Student: The target is the oxaloacetate decarboxylase alpha subunit from Salmonella enterica I.

Target sequence: MLAEIPRVREDLGFIPLVTPTSQIVGTQAVLNVLTGERYKTIAKETAGILKGEYGHTPVPVNAALQAACWKGALR

Starting binder: SVREMIAAVLRVIDALFRGNVDEVERNLMEVLRRHPGEPTREARALLLDVAGDDILRHDRRRGIRFLRRLAREFPGDPDIREVIRALLHEAEN

Here is the predicted structure of the unmutated complex.
């Protein structure tokens, strides 16, 4: 099992690994591994978590990642 | 190409979140058949783990049949074979 899943889960505020949020963590981890650069491609559902569309996370999402997502969304 | 691989993976992800098991299976097969390589092998294995679990949650018997088919189609891929074995073990126990 790749270590990317725990890292993505942490960045997304330690969201529970149950449907649908477990799928969000897993699919974003796939994209990070596939492209070789974390968050070079951000899935729509991952962006939804960063924007707060799934409600509050148990721990705050990664602030730098959230800021990067908001810059892309504002364009 | 890398762009085509990313597009194919995104189609699996989109189908997964729409709950369309047929599309998950078809698009996953497209990814697994077209893309060897070290970073691609890891991404394929991880994608299979995520998508295979999704298929099994929707329809366990269908998921088992699909995974057994994959094992026959990709016998020389150790990363995929290990993921299939783990998924089948969980599904059958």
């Amino acid at each position: 099992m790749l270590a990317e899943i725990p890292r993505v889960r942490e960045d997304l505020g330690f969201i529970p690994l149950v449907t649908p949020t477990s799928q969000i963590v897993g699919t974003q981890a796939v994209l990070n591994v596939l492209t070789g650069e974390r968050y070079k491609t951000i899935a729509k559902e991952t962006a939804g978590i960063l924007k707060g569309e799934y409600g509050h996370t148990p721990v705050p999402v990664n602030a730098a990642l959230q800021a990067a997502c908001w810059k892309g969304a504002l364009r | 190409s890398v762009r085509e691989m990313i597009a194919a993976v995104l189609r699996v992800i989109d189908a997964l979140f729409r709950g369309n098991v047929d599309e998950v299976e078809r698009n996953l097969m497209e990814v697994l058949r077209r893309h060897p390589g070290e970073p691609t092998r890891e991404a394929r294995a991880l994608l299979l783990d995520v998508a295979g679990d999704d298929i099994l949650r929707h329809d366990r018997r269908r998921g088992i049949r699909f995974l057994r088919r994959l094992a026959r189609e990709f016998p020389g891929d150790p990363d995929i074979r290990e993921v299939i074995r783990a998924l089948l073990h969980e599904a059958e126990n």

Tutor: All structures and binding effects here are computed predictions, not laboratory measurements.

Student: What happens with F17->Y, E42->H, A43->Q and V50->L in the binder?

Tutor: Predicted affinity is far lower, and no reliable complex emerges. In the starting design, binder F17 lies against target Q23, I24, T27 and E45, while A43 meets target L34 and V50 meets target G26. Larger side chains may crowd these spots, but no single replacement can be blamed. The start remains the reference.

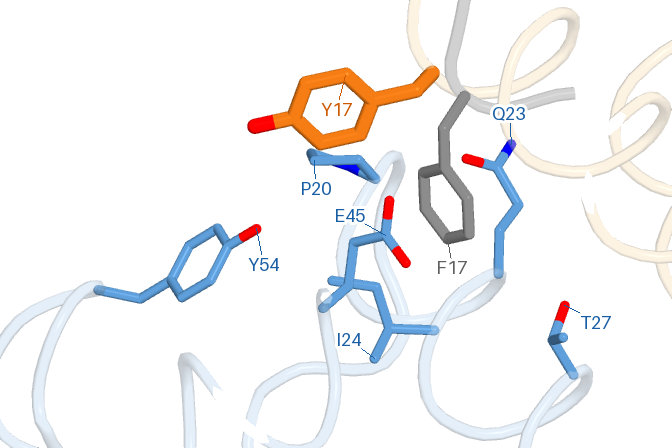
F17->Y near target Q23, I24, T27 and E45, with the old side chain gray, the new one orange and target residues blue. Each close-up shows one of several predicted models, with close polar atoms joined by dashes; a bond that most other predictions lack is treated as absent in the text.

Student: What about L10->V, F17->K, A43->V and L47->M?

Tutor: These are predicted to weaken binding greatly, again leaving the binder's placement uncertain. Binder L10 and L47 originally touch target L31 and V30. Reshaping those hydrophobic contacts while swapping an aromatic ring for a charge may disrupt the fit.

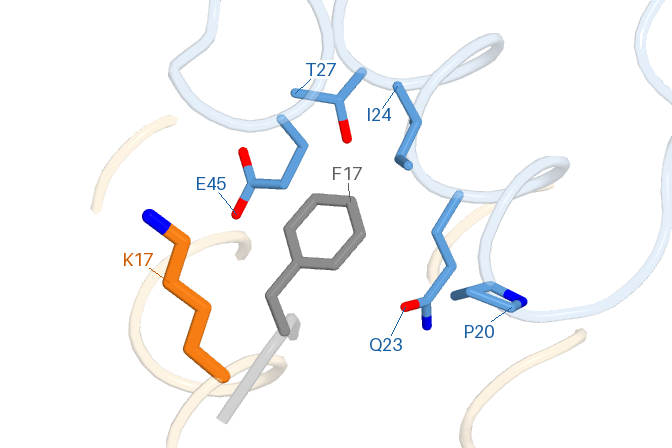
F17->K beside target Q23, I24, T27 and E45.

Student: And I13->K, L16->M, E42->K and D49->Y?

Tutor: Computed binding goes up, making this variant the reference. On the binder's first helix, I13 touched target T27 and L31; lysine keeps T27 and forms a salt bridge with target E45. Binder M16 still meets target Q23. On the third helix, K42 reaches target M1, and Y49 covers target L2 and I5, where aspartate had no stable contact. Charge pairing and added hydrophobic cover plausibly share the credit.

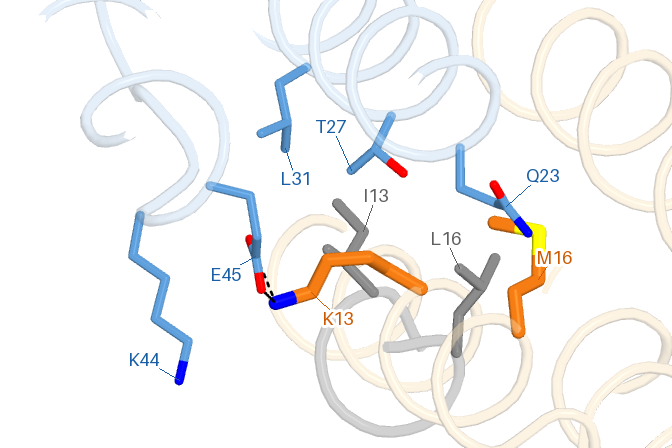
I13->K and L16->M with target Q23, T27, L31 and E45.

Student: How do V2->A, I6->L, K13->A and Y49->L fare?

Tutor: The modelled interaction gets weaker. Binder I6 spans target L31, L34 and T35, but leucine retains only L34. Alanine at 13 cannot pair with target E45, leucine at 49 merely grazes target L2, and position 2 loses its faint touch on target L34. Any of these losses could contribute.

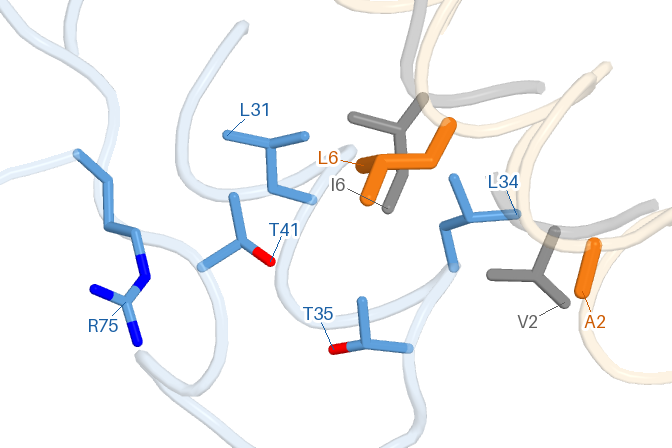
I6->L and V2->A near target L31, L34 and T35.

Student: What do V9->M, F17->N and R57->V do?

Tutor: They are predicted to be very harmful. Binder M9 extends from target V30 to T27 and L31, and N17 trades the ring's packing for a hydrogen bond to target Q23. But valine cannot make binder R57's hydrogen bonds to target S22 and the backbone of target L17. The losses apparently outweigh the gains.

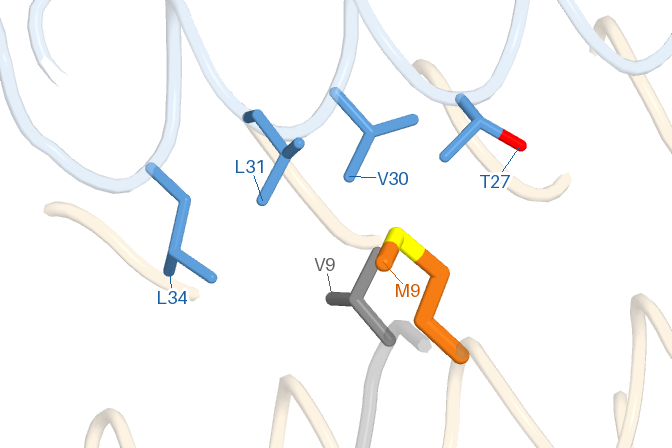
V9->M among target T27, V30, L31 and L34.

Student: Suppose we take F17->L, T40->V and E82->R?

Tutor: Predicted affinity is higher, and all three join the reference. Binder L17 leaves target Q23 and I24 for P20, keeping E45, while binder V9 gains target L31. Leucine may suit the nonpolar proline ring. Binder position 40 still only brushes target L34, and 82 makes no lasting contact, so the contacts explain neither one's role.

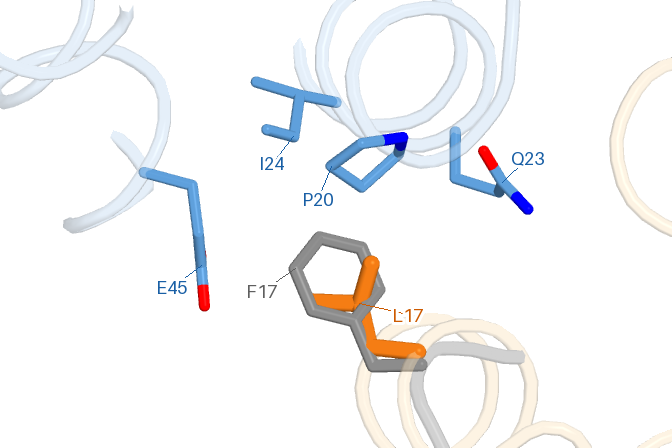
F17->L with target P20, Q23, I24 and E45.

Student: What comes of L46->V, D79->K and A86->R?

Tutor: This set is predicted to strengthen binding and becomes the reference. Binder V46 keeps target L2, I5 and V30 but releases M1, A29 and V33. Binder K42 picks up target V33, while on the fifth helix K79 and V83 settle against target M1 and R86 reaches target L2. Lysine and arginine have long hydrocarbon stems, which may help cover the target's hydrophobic N-terminus.

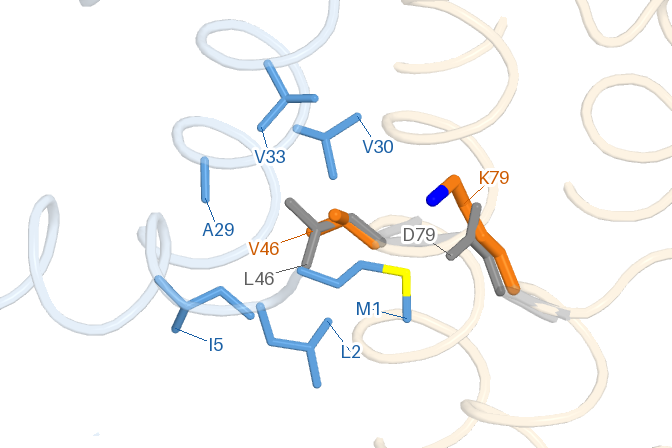
L46->V and D79->K near target M1, L2, I5 and V30.

Student: How about I6->E, L17->I and L47->F?

Tutor: Computed binding goes down sharply. Binder E6 hydrogen-bonds to target T41 but loses L31, and its charge beside target L34 is probably costly. Binder I17 loses target P20, while F47 meets target V30 just as leucine does.

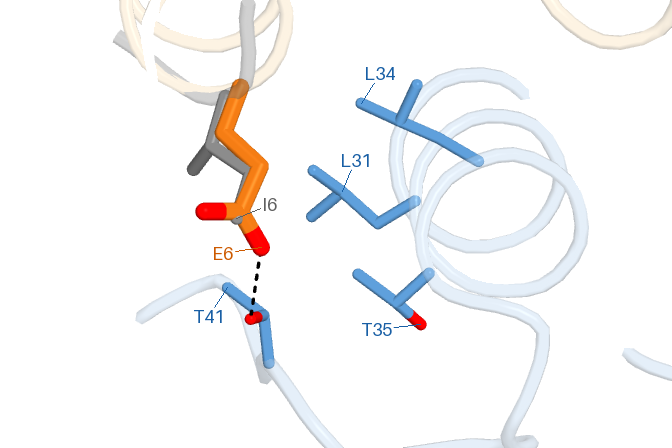
I6->E beside target L31, L34, T35 and T41.

Student: And I6->W, K42->L, V50->Q and R57->S?

Tutor: The modelled interaction gets much weaker, with no trustworthy docked arrangement. Tryptophan may be too bulky for the patch at target L31, L34 and T35, and glutamine too large opposite target G26. Serine is probably too short to reach target S22. Without a dependable structure, these remain guesses.

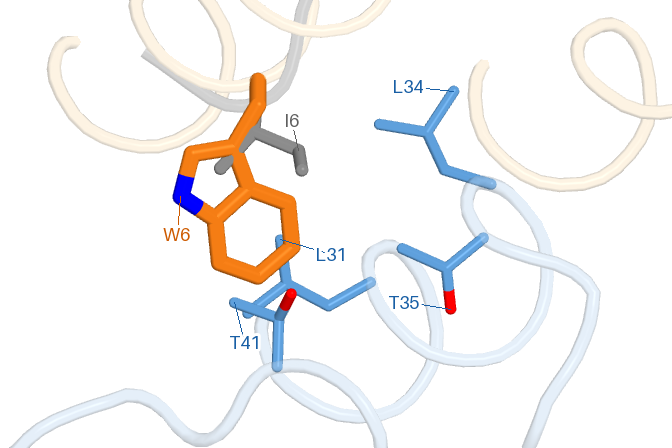
I6->W laid onto the reference's pose, near target L31, L34 and T35.

Student: What about L17->T, L47->I, R57->K and R86->K?

Tutor: Predicted affinity is much lower. Binder T17 gives up target P20 and E45, barely reaching Q23. Binder K57 keeps its charge but loses the hydrogen bond to target S22, suggesting that arginine's reach and geometry matter. Binder I47 and K86 retain target V30 and L2, respectively.

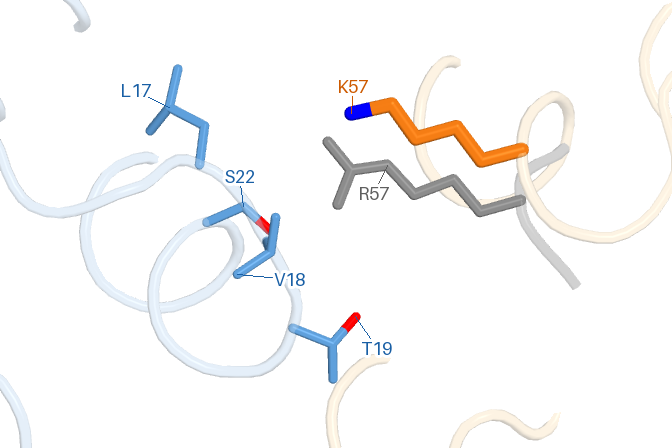
R57->K near target L17, T19 and S22.

Student: What follows from M5->I, M16->L, L47->G and R86->E?

Tutor: Together they are predicted to weaken binding severely. Binder I5 and L16 preserve the contacts with target L34 and Q23, but G47 scarcely meets target V30 and E86 nearly loses target L2. Glycine both removes hydrophobic surface and tends to destabilize helices, making it a plausible culprit.

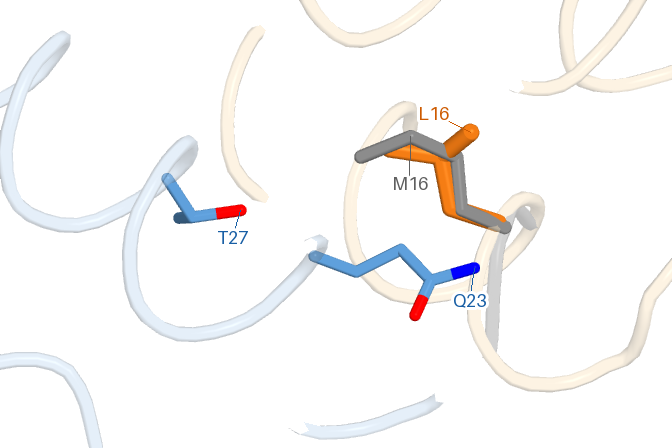
M16->L beside target Q23 and T27.

Student: How do V9->F, V46->L, Y49->R and R57->S compare?

Tutor: Computed binding goes down. Binder F9 exchanges target L31 for L34, and L46 exchanges target L2 for A29. Binder R49 and S57 hold no stable contacts, and the fifth helix lets go of target M1 and L2. Uncovering that N-terminal patch and losing the bond to target S22 probably both hurt.

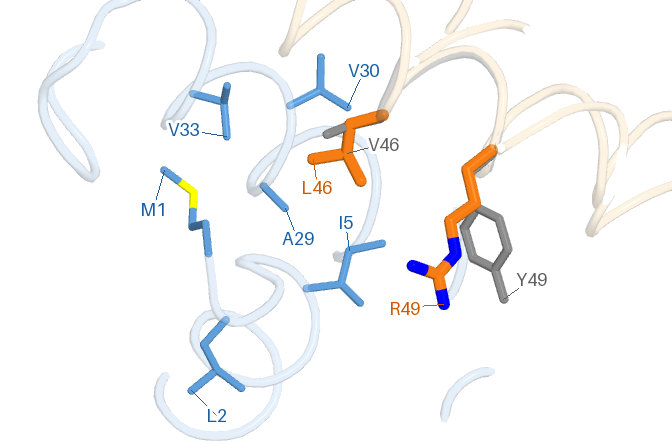
V46->L and Y49->R near target M1, L2, I5 and V30.

Student: And I6->N, K13->H and L47->I?

Tutor: The combination is predicted to be harmful. Binder H13 adds target I24 and hydrogen-bonds to target T27 and E45, but the salt bridge disappears. Polar N6 loses target L31 and T35, while I47 stays on target V30. The new hydrogen bonds seem insufficient compensation.

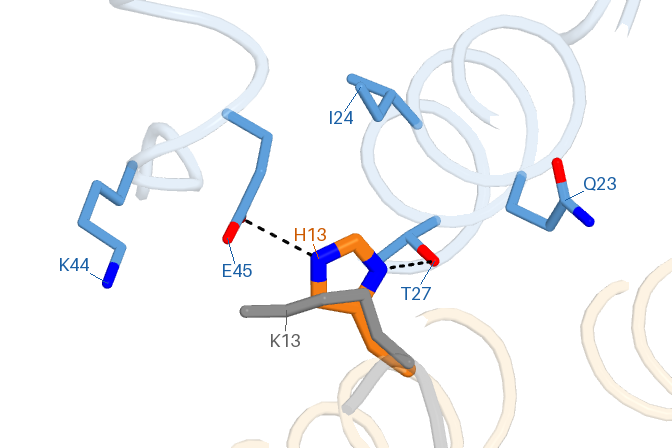
K13->H with target I24, T27 and E45.

Student: What happens with M5->F, A43->L, V46->A and R57->D?

Tutor: Predicted affinity is far lower, and the binder finds no convincing position. Binder residues 5 and 43 both face target L34, so enlarging them may cause crowding. Alanine at 46 offers less to target L2, I5 and V30, and aspartate at 57 lacks arginine's reach. The cause stays unresolved.

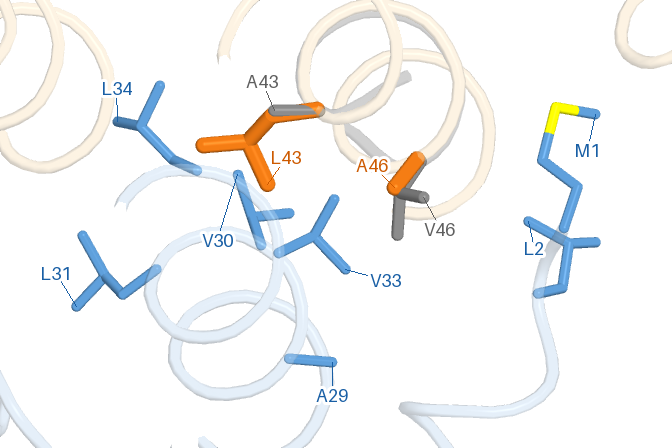
V46->A and A43->L laid onto the reference's pose, near target L2, V30 and L34.

Student: What about E25->M, P39->R and R86->M?

Tutor: These are predicted to be harmless, with binding about unchanged, so the reference stays. Binder M25 remains off the interface, and M86 keeps target L2, suggesting that this contact needs no positive charge. Where binder P39 only skims the target, arginine rests on target L34 and T35 and hydrogen-bonds to the L34 backbone, without evident net benefit.

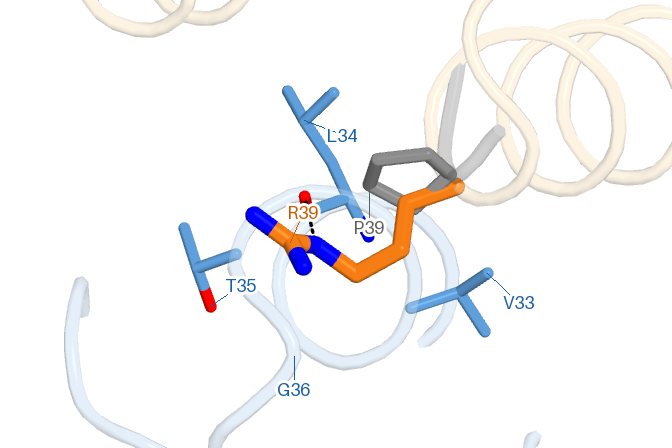
P39->R beside target V33, L34, T35 and G36.

Student: And I6->V, K13->R and P39->R?

Tutor: The modelled interaction gets weaker. Binder R13 keeps the salt bridge to target E45, and R39 again bonds to the target's L34 backbone. However, the shorter V6 loses target T35, and binder K42 and V83 slip off target V33 and M1. Lost packing may explain the decline.

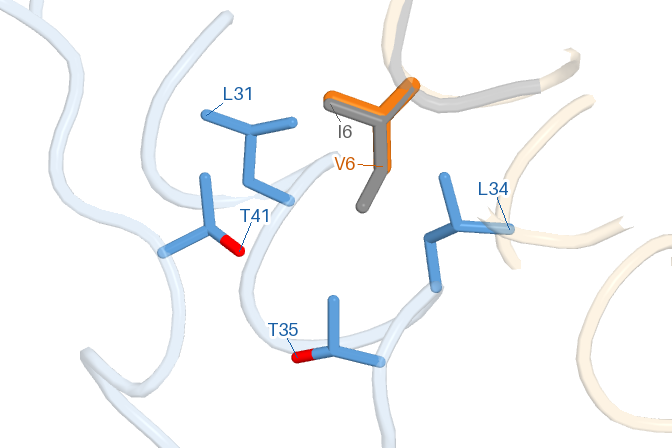
I6->V near target L31, L34 and T35.

Student: Which design comes out best, and what does this target want?

Tutor: The best carries I13->K, L16->M, E42->K, D49->Y, F17->L, T40->V, E82->R, L46->V, D79->K and A86->R. Its predicted affinity is far higher than the start's, and its interface is modelled with confidence.

Final binder: SVREMIAAVLRVKDAMLRGNVDEVERNLMEVLRRHPGEPVRKARAVLLYVAGDDILRHDRRRGIRFLRRLAREFPGDPKIRRVIRRLLHEAEN

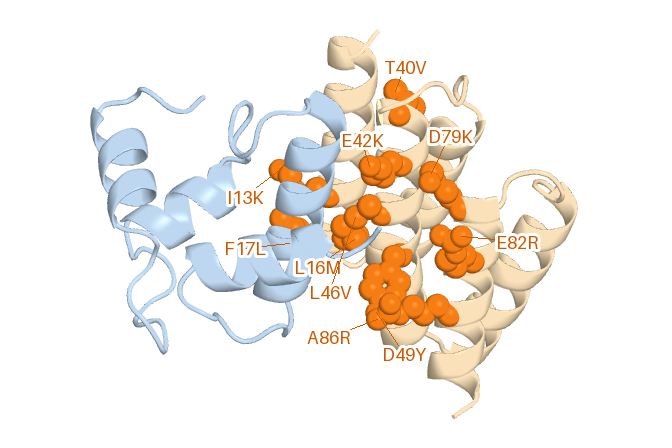
The final complex, with the target pale blue, the binder pale orange and side chains that differ from the start as orange spheres.

Tutor: Because replacements came in groups, individual preferences are inferences. The predictions favor well-fitted hydrophobic side chains against target V30, L31 and L34: binder M5, I6, V9 and L47. Every variant replacing I6 or L47 has lower predicted affinity. They also favor compact residues at binder 43 and 50, and leucine at 17 against target P20.

For target M1, L2 and I5, they favor binder V46 and aromatic Y49, with long side chains at 79 and 86. The preferred polar anchors are binder K13 with target E45 and R57 with target S22, alongside binder D54's hydrogen bond to target Q23.

They disfavor extra bulk at binder 43 or 50, polar groups at 6, glycine at 47, and trading hydrophobic cover or those anchors for a new hydrogen bond elsewhere.